The target is a metal dependent phosphohydrolase from Desulfurococcales.

Target sequence: MRIIEELVKTLLGCDFDHGYPHVKRVLKWAERIVLEENLNVDQELLKTAILLHDVGRIIGEPHAYYSSLVAEELLKELNLEPSFIGKVINAIQYHSFSYSREHAVKPGSVEALVLSDADKLDALGVVGFIRVFLYSCRHKRTFEETLKHFDEKIFRLNNEMAFQYSRLKASQLAEETRSLLNKLLEES

Starting minibinder sequence: SSELLELLEILIAFFMKIYRRLADRVRPAPPGSEGRREAAEQARESVREIIRDLMAEFVKEVARERR

Computed backbone of the complex, before any changes:
Amino acid sequence: MRIIEELVKTLLGCDFDHGYPHVKRVLKWAERIVLEENLNVDQELLKTAILLHDVGRIIGEPHAYYSSLVAEELLKELNLEPSFIGKVINAIQYHSFSYSREHAVKPGSVEALVLSDADKLDALGVVGFIRVFLYSCRHKRTFEETLKHFDEKIFRLNNEMAFQYSRLKASQLAEETRSLLNKLLEES
Amino acid sequence: SSELLELLEILIAFFMKIYRRLADRVRPAPPGSEGRREAAEQARESVREIIRDLMAEFVKEVARERR
Repeated sequence: MRIIEELVKTLLGCDFDHGYPHVKRVLKWAERIVLEENLNVDQELLKTAILLHDVGRIIGEPHAYYSSLVAEELLKELNLEPSFIGKVINAIQYHSFSYSREHAVKPGSVEALVLSDADKLDALGVVGFIRVFLYSCRHKRTFEETLKHFDEKIFRLNNEMAFQYSRLKASQLAEETRSLLNKLLEES
Repeated sequence: SSELLELLEILIAFFMKIYRRLADRVRPAPPGSEGRREAAEQARESVREIIRDLMAEFVKEVARERR
């Protein structure tokens, strides 16, 4: 586990929006979901899937596929059981809405559901607001394209949550995001 | 440090495996899959750049430790 964590820190770096700081926030959200929903999870599986879910972004899109490829090779190198590796791959592939829909990936575990909800929560609130603009800056999105992204994806995330806690929290965080966006539009 | 050198060696060896695995996916694909082939070729190029950057960092760290 510590070896995986060290490798991920090195690979992802310190970028706020998709680096190791993002992974840390997803870990905290996952802990809250598990606690509030009183879930019985495999903690090693959940932590491994969260640590590895975004590593493929350094390779390319679709990041869920490349993250699952990196995870598969890494976990084989560490001699983890094939069933454990399969569940990590499933969780990583499921967490991406676009990838899972296109490839008909179904959640194979409660840990896959927790990762999916926790990752989406980090796209909301003040953190999510900043992350959207950081992504747009890196990918040369116009202001108008960025605004459309809020309506087309960000403000729909609460409908994609598996757990009741996640849905309630997502609604609260989305309202914060909407308030910030409205203030931005008033000043621009 | 020797810990950073070990980590860099592990990462280099690891991404060499990824590179080889992606090379197998660059082979001609069925009609209608051109976007997938282009994405795979871009991903392979990205991994080669990652390996190059890791090797450069490894050389810098070796030089740093010899001072």

Every structure and every verdict on binding here comes from computation, not measurement.

## Mutant 1: K17Q

What happens when K17Q removes a positive charge from the binder's first helix? The substitution is expected to hurt. K17 forms a salt bridge with target E77, which neutral glutamine cannot reproduce. The mutant has no reliable modelled pose, but the lost charge pairing is a likely cause. The starting sequence remains the working design.

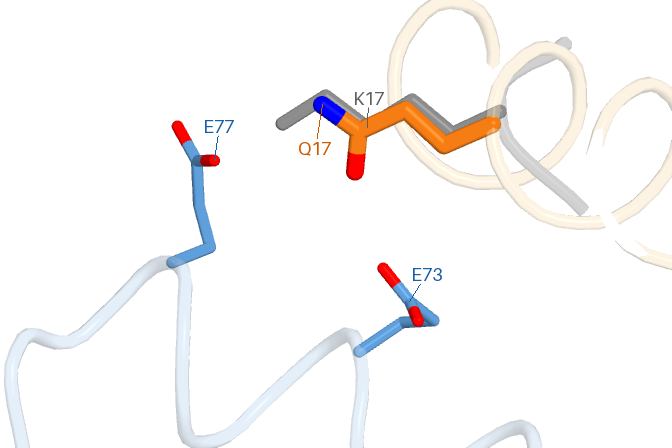
K17Q near target E73 and E77, with the old side chain in gray, the new one in orange and target residues in blue. Each close-up shows one of several predicted models, with close polar atoms joined by dashes; a bond that most other predictions lack is treated as absent in the text.

## Mutant 2: I18V, E57R and R67Q

How does the binder fare with I18V in helix 1, E57R in helix 2 and R67Q at its tail? Together they are predicted to stabilize the complex, and all three enter the working design. V18 lies against target L69 and E73, as isoleucine does. R57 gains a hydrogen bond to the backbone of target T10, where glutamate has no lasting contact, while position 67 stays unengaged.

Elsewhere, binder L7 gains contact with target E6 and binder I10 with target L7, while binder F15 leaves target I58. The new hydrogen bond may contribute, but no single substitution can take the credit.

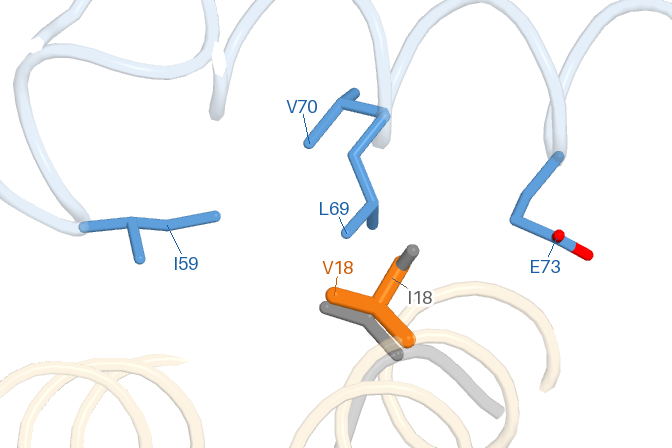
I18V beside target I59, L69, V70 and E73.

## Mutant 3: I50T

What does a smaller, more polar side chain do in helix 2? I50T is expected to hurt badly and is dropped. I50 rests against target I58 and I59, whereas the mutant cannot be placed with confidence. Threonine probably covers these isoleucines less well and brings a hydroxyl onto an oily surface.

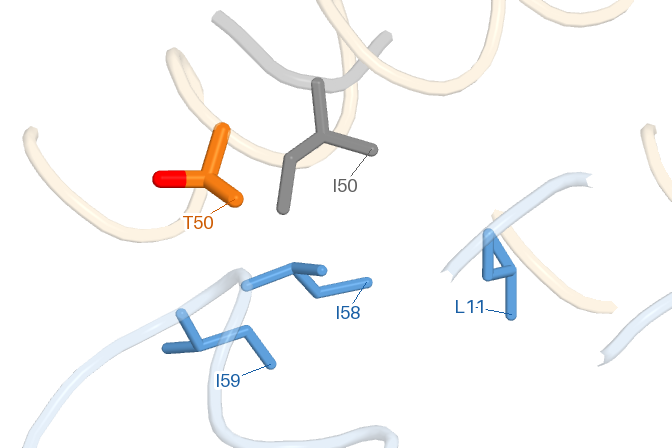
I50T with target L11, I58 and I59.

## Mutant 4: A40L

Does enlarging a helix 2 alanine through A40L change the picture? It is predicted to destabilize the complex, so alanine stays. A40 has no persistent target contact, and leucine only grazes target Y66. That small difference does not explain the decline.

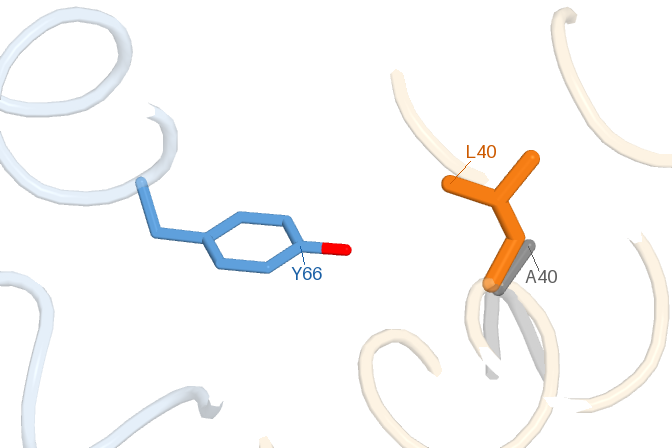
A40L near target Y66.

## Mutant 5: F14Y

How does F14Y, which adds a hydroxyl to a ring in helix 1, affect the complex? Strong destabilization is predicted, and the substitution is set aside. F14 sits against target V70, E73 and L74, but no dependable pose emerges with tyrosine. This largely nonpolar site may have trouble accommodating the extra length or polarity.

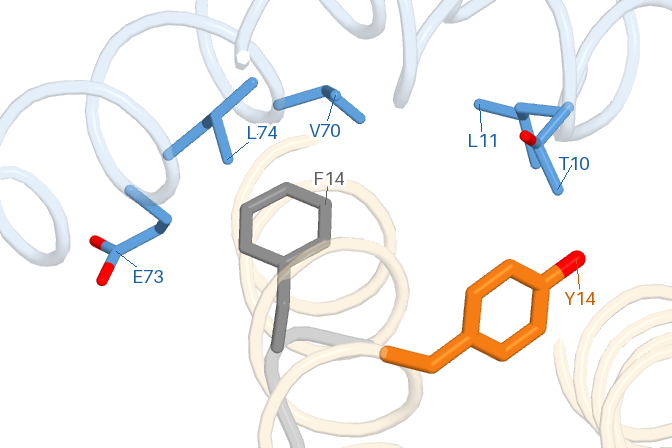
F14Y laid onto the working design's pose, among target T10, L11, V70, E73 and L74.

## Mutant 6: L8I and L22F

What if two helix 1 leucines change together, as L8I and L22F? The pair is expected to hurt considerably, and both leucines remain. In the working design, L8 brushes target T10 and L22 leans on target Y66. The mutant's placement is uncertain. A rigid ring might crowd that tyrosine, though either substitution could be responsible.

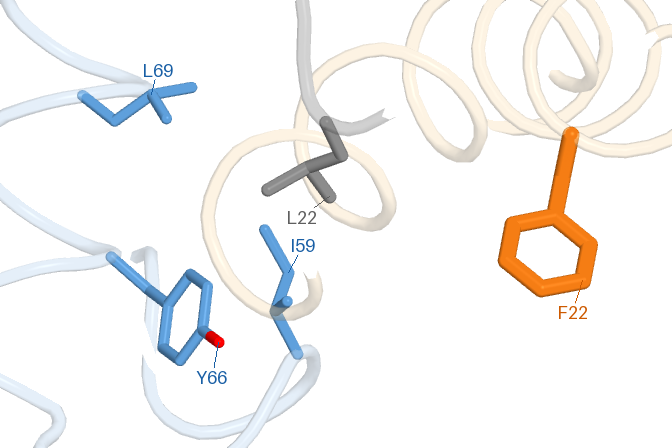
L22F overlaid on the working design's pose, with target I59, Y66 and L69.

## Mutant 7: A39R, S46T and R57A

Where do A39R, S46T and R57A, all in helix 2, take the design? They are predicted to destabilize the complex greatly, and none is kept. Beforehand, A39 skims target Y66, S46 nestles against target I59 and hydrogen-bonds to its backbone, and R57 bonds to the backbone of target T10. Afterward, there is no trustworthy pose. Alanine cannot supply arginine's bond, and threonine's added methyl might disturb serine's, but these effects cannot be separated.

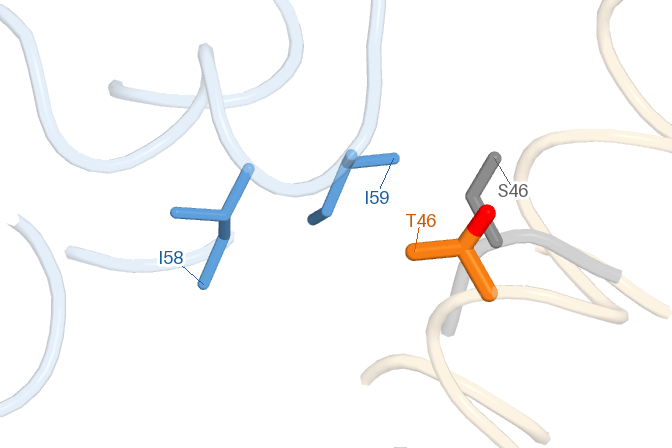
S46T next to target I58 and I59.

## Mutant 8: E3S and L8F

What comes of E3S and L8F near the start of helix 1? The combination is expected to hurt and is left behind. Serine removes a negative charge close to target E6, and F8 presses against target T10, which leucine hardly reaches. Both changes look attractive locally, yet the binder also shifts on the target, which may outweigh them.

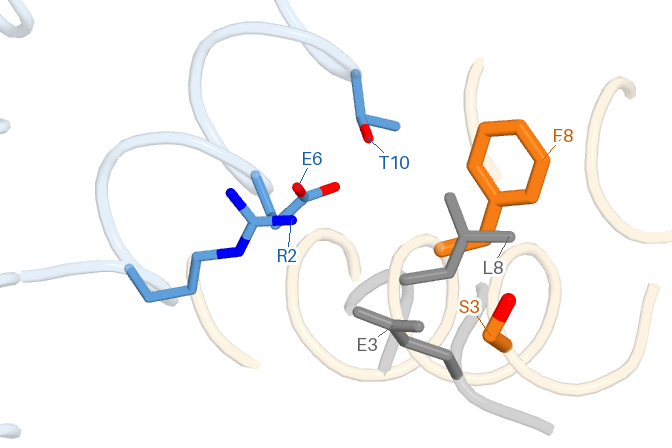
L8F and E3S with target R2, E6 and T10.

## Mutant 9: L7M and A39W

How do L7M in helix 1 and A39W in helix 2 play out? A large loss of stability is predicted, so the working design stands. Binder L7 fits against target E6 and L7, while A39 has only glancing contact with target Y66. The mutant finds no convincing arrangement. Flexible methionine could loosen the packing, or bulky tryptophan could get in the way.

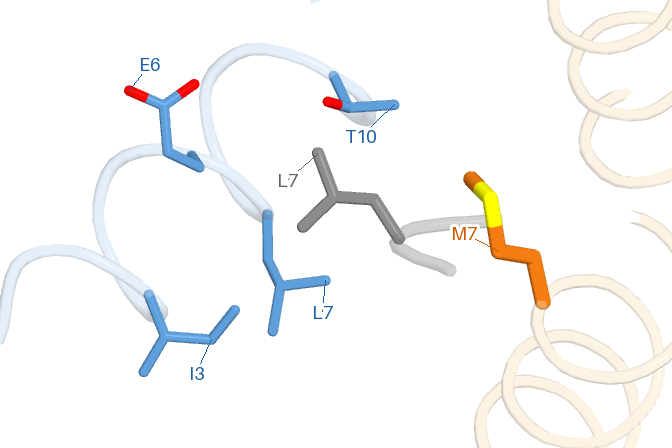
L7M superimposed on the working design's pose, near target I3, E6, L7 and T10.

## Mutant 10: I12V and A43G

What follows from trimming a side chain on each helix with I12V and A43G? This is expected to hurt, and neither carries forward. Position 12 has no steady contact in either form. A43 tucks against target Y66, whereas glycine only brushes target I59 and Y66.

Binder F15 and L22 gain contacts with target I58 and L69, respectively, and the A39 backbone hydrogen-bonds to target Y66, but R57 loses its bond to target T10. That loss, thinner packing at position 43 and glycine's low helix preference are all possible causes.

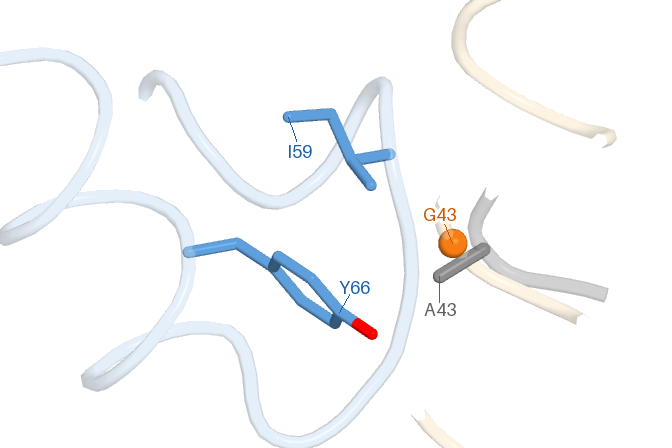
A43G beside target I59 and Y66.

## Mutant 11: R57F

What does an aromatic ring do late in helix 2? R57F is predicted to destabilize the complex severely, so arginine is retained. Phenylalanine's side chain cannot make arginine's hydrogen bond to the backbone of target T10, and the mutant's pose is unresolved. The starting design also lacks that bond, so the hydrophobic ring may carry a cost of its own.

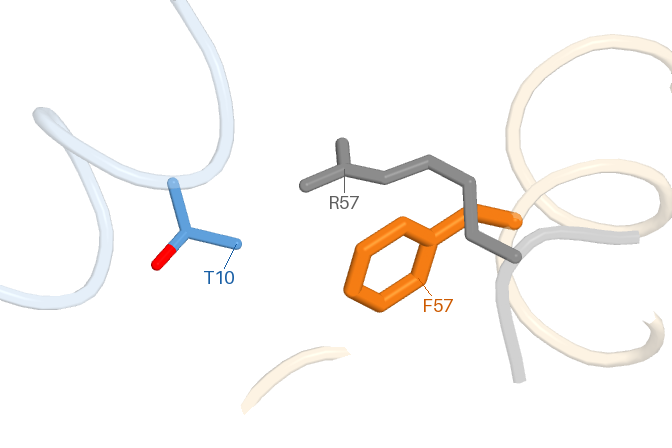
R57F laid onto the working design's pose, next to target T10.

## Mutant 12: R25Q

How does the complex respond to R25Q, toward the end of helix 1? The substitution is expected to help and joins the working design. R25 both hydrogen-bonds to target Y65 and lies against it, while glutamine keeps only the bond. A shorter, neutral partner apparently suffices, although the contacts do not show why it does better.

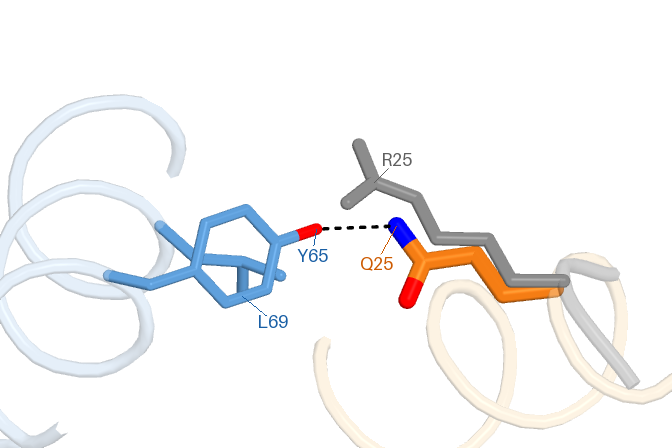
R25Q with target Y65 and L69.

## Mutant 13: L4I, R21L and A40I

What is the effect of L4I and R21L in helix 1 alongside A40I in helix 2? They are expected to hurt a great deal and are discarded. L4 and A40 only graze target T10 and Y66, respectively. R21 is more involved, lying along target L69 and E73 and forming salt bridges with target E72 and E73. The mutant cannot be positioned reliably. Losing those salt bridges is a plausible cause, though R21L is not tested alone.

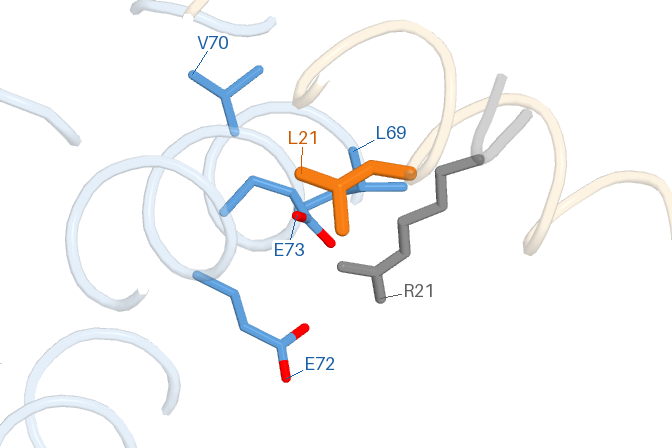
R21L overlaid on the working design's pose, with target L69, V70, E72 and E73.

## Mutant 14: L11V, I50L and R57T

What results from combining L11V in helix 1 with I50L and R57T in helix 2? The trio is predicted to destabilize the complex sharply and is not adopted. In the working design, binder L11 meets target L7, T10 and L11, I50 meets target I58, and R57 bonds to the backbone of target T10. No clear pose survives the changes. Shortening or reshaping these side chains could disrupt any of the three sites.

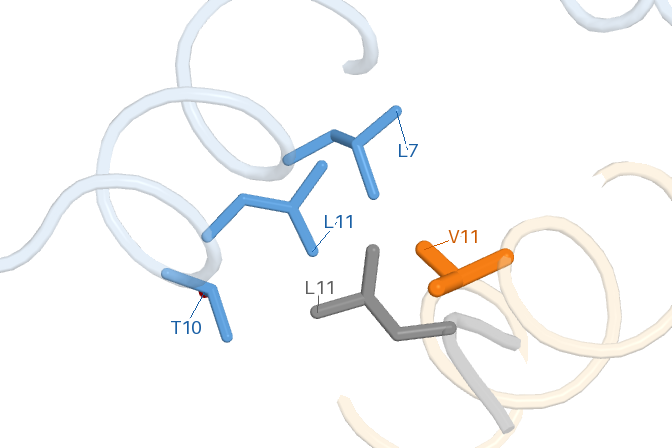
Binder L11V facing target L7, T10 and L11.

## Mutant 15: F14V and A29S

How do F14V in helix 1 and A29S in the connecting loop fare? They are expected to help greatly, and both pass into the working design. F14 contacts target V70, E73 and L74, while V14 contacts target E73, L74 and E77. Position 29 has no lasting contact either way.

Binder F15 now reaches target I59 and V70, and K17 settles against target E73, although R21 leaves target L69. A smaller residue at 14 may let its neighbors fit better, which would agree with tyrosine's poor showing, but a contribution from A29S cannot be excluded.

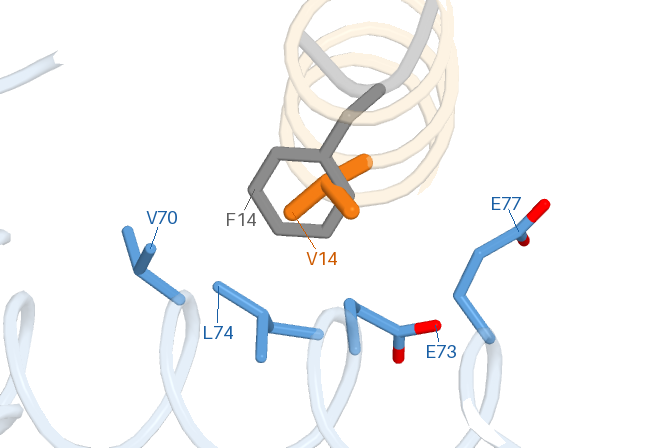
F14V among target V70, E73, L74 and E77.

## What the target wants

The best design overall carries F14V, I18V, R25Q, A29S, E57R and R67Q, and is predicted to form a far more stable complex than the starting binder.

Its sequence: SSELLELLEILIAVFMKVYRRLADQVRPSPPGSEGRREAAEQARESVREIIRDLMARFVKEVARERQ

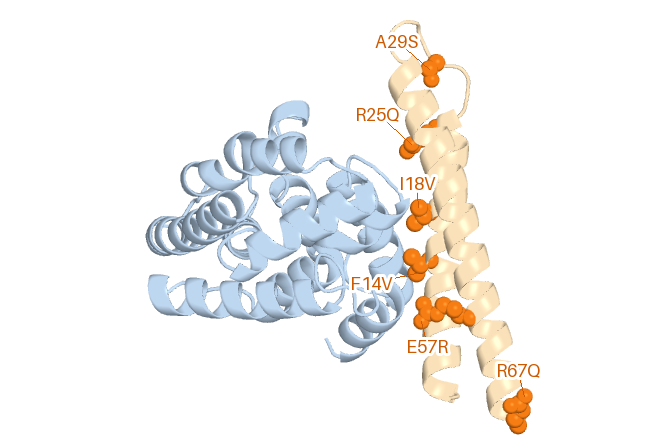
The final complex, with the target in pale blue, the binder in pale orange and side chains that differ from the start as orange spheres.

The predictions favor a hydrophobic face spread over both binder helices. Binder L7, I10 and L11 cover the area around target L7. V14, F15 and V18 together cover target V70, E73 and L74, and the best design has compact valines on either side of the F15 ring. V47 and I50 supply aliphatic packing around target I58 and I59, while L22 and the small A43 meet target Y66.

Around that face, the predictions favor matched polar groups. Positive K17 and R21 pair with target E77, E72 and E73. S46 and R57 offer hydrogen bonds to the target backbone at I59 and T10, and neutral Q25 serves target Y65.

Single substitutions argue against glutamine at binder position 17, tyrosine at 14, leucine at 40, threonine at 50 and phenylalanine at 57. Less directly, the combined mutants caution against added bulk at 8, 22 or 39, glycine at 43 and removing the charge at 21.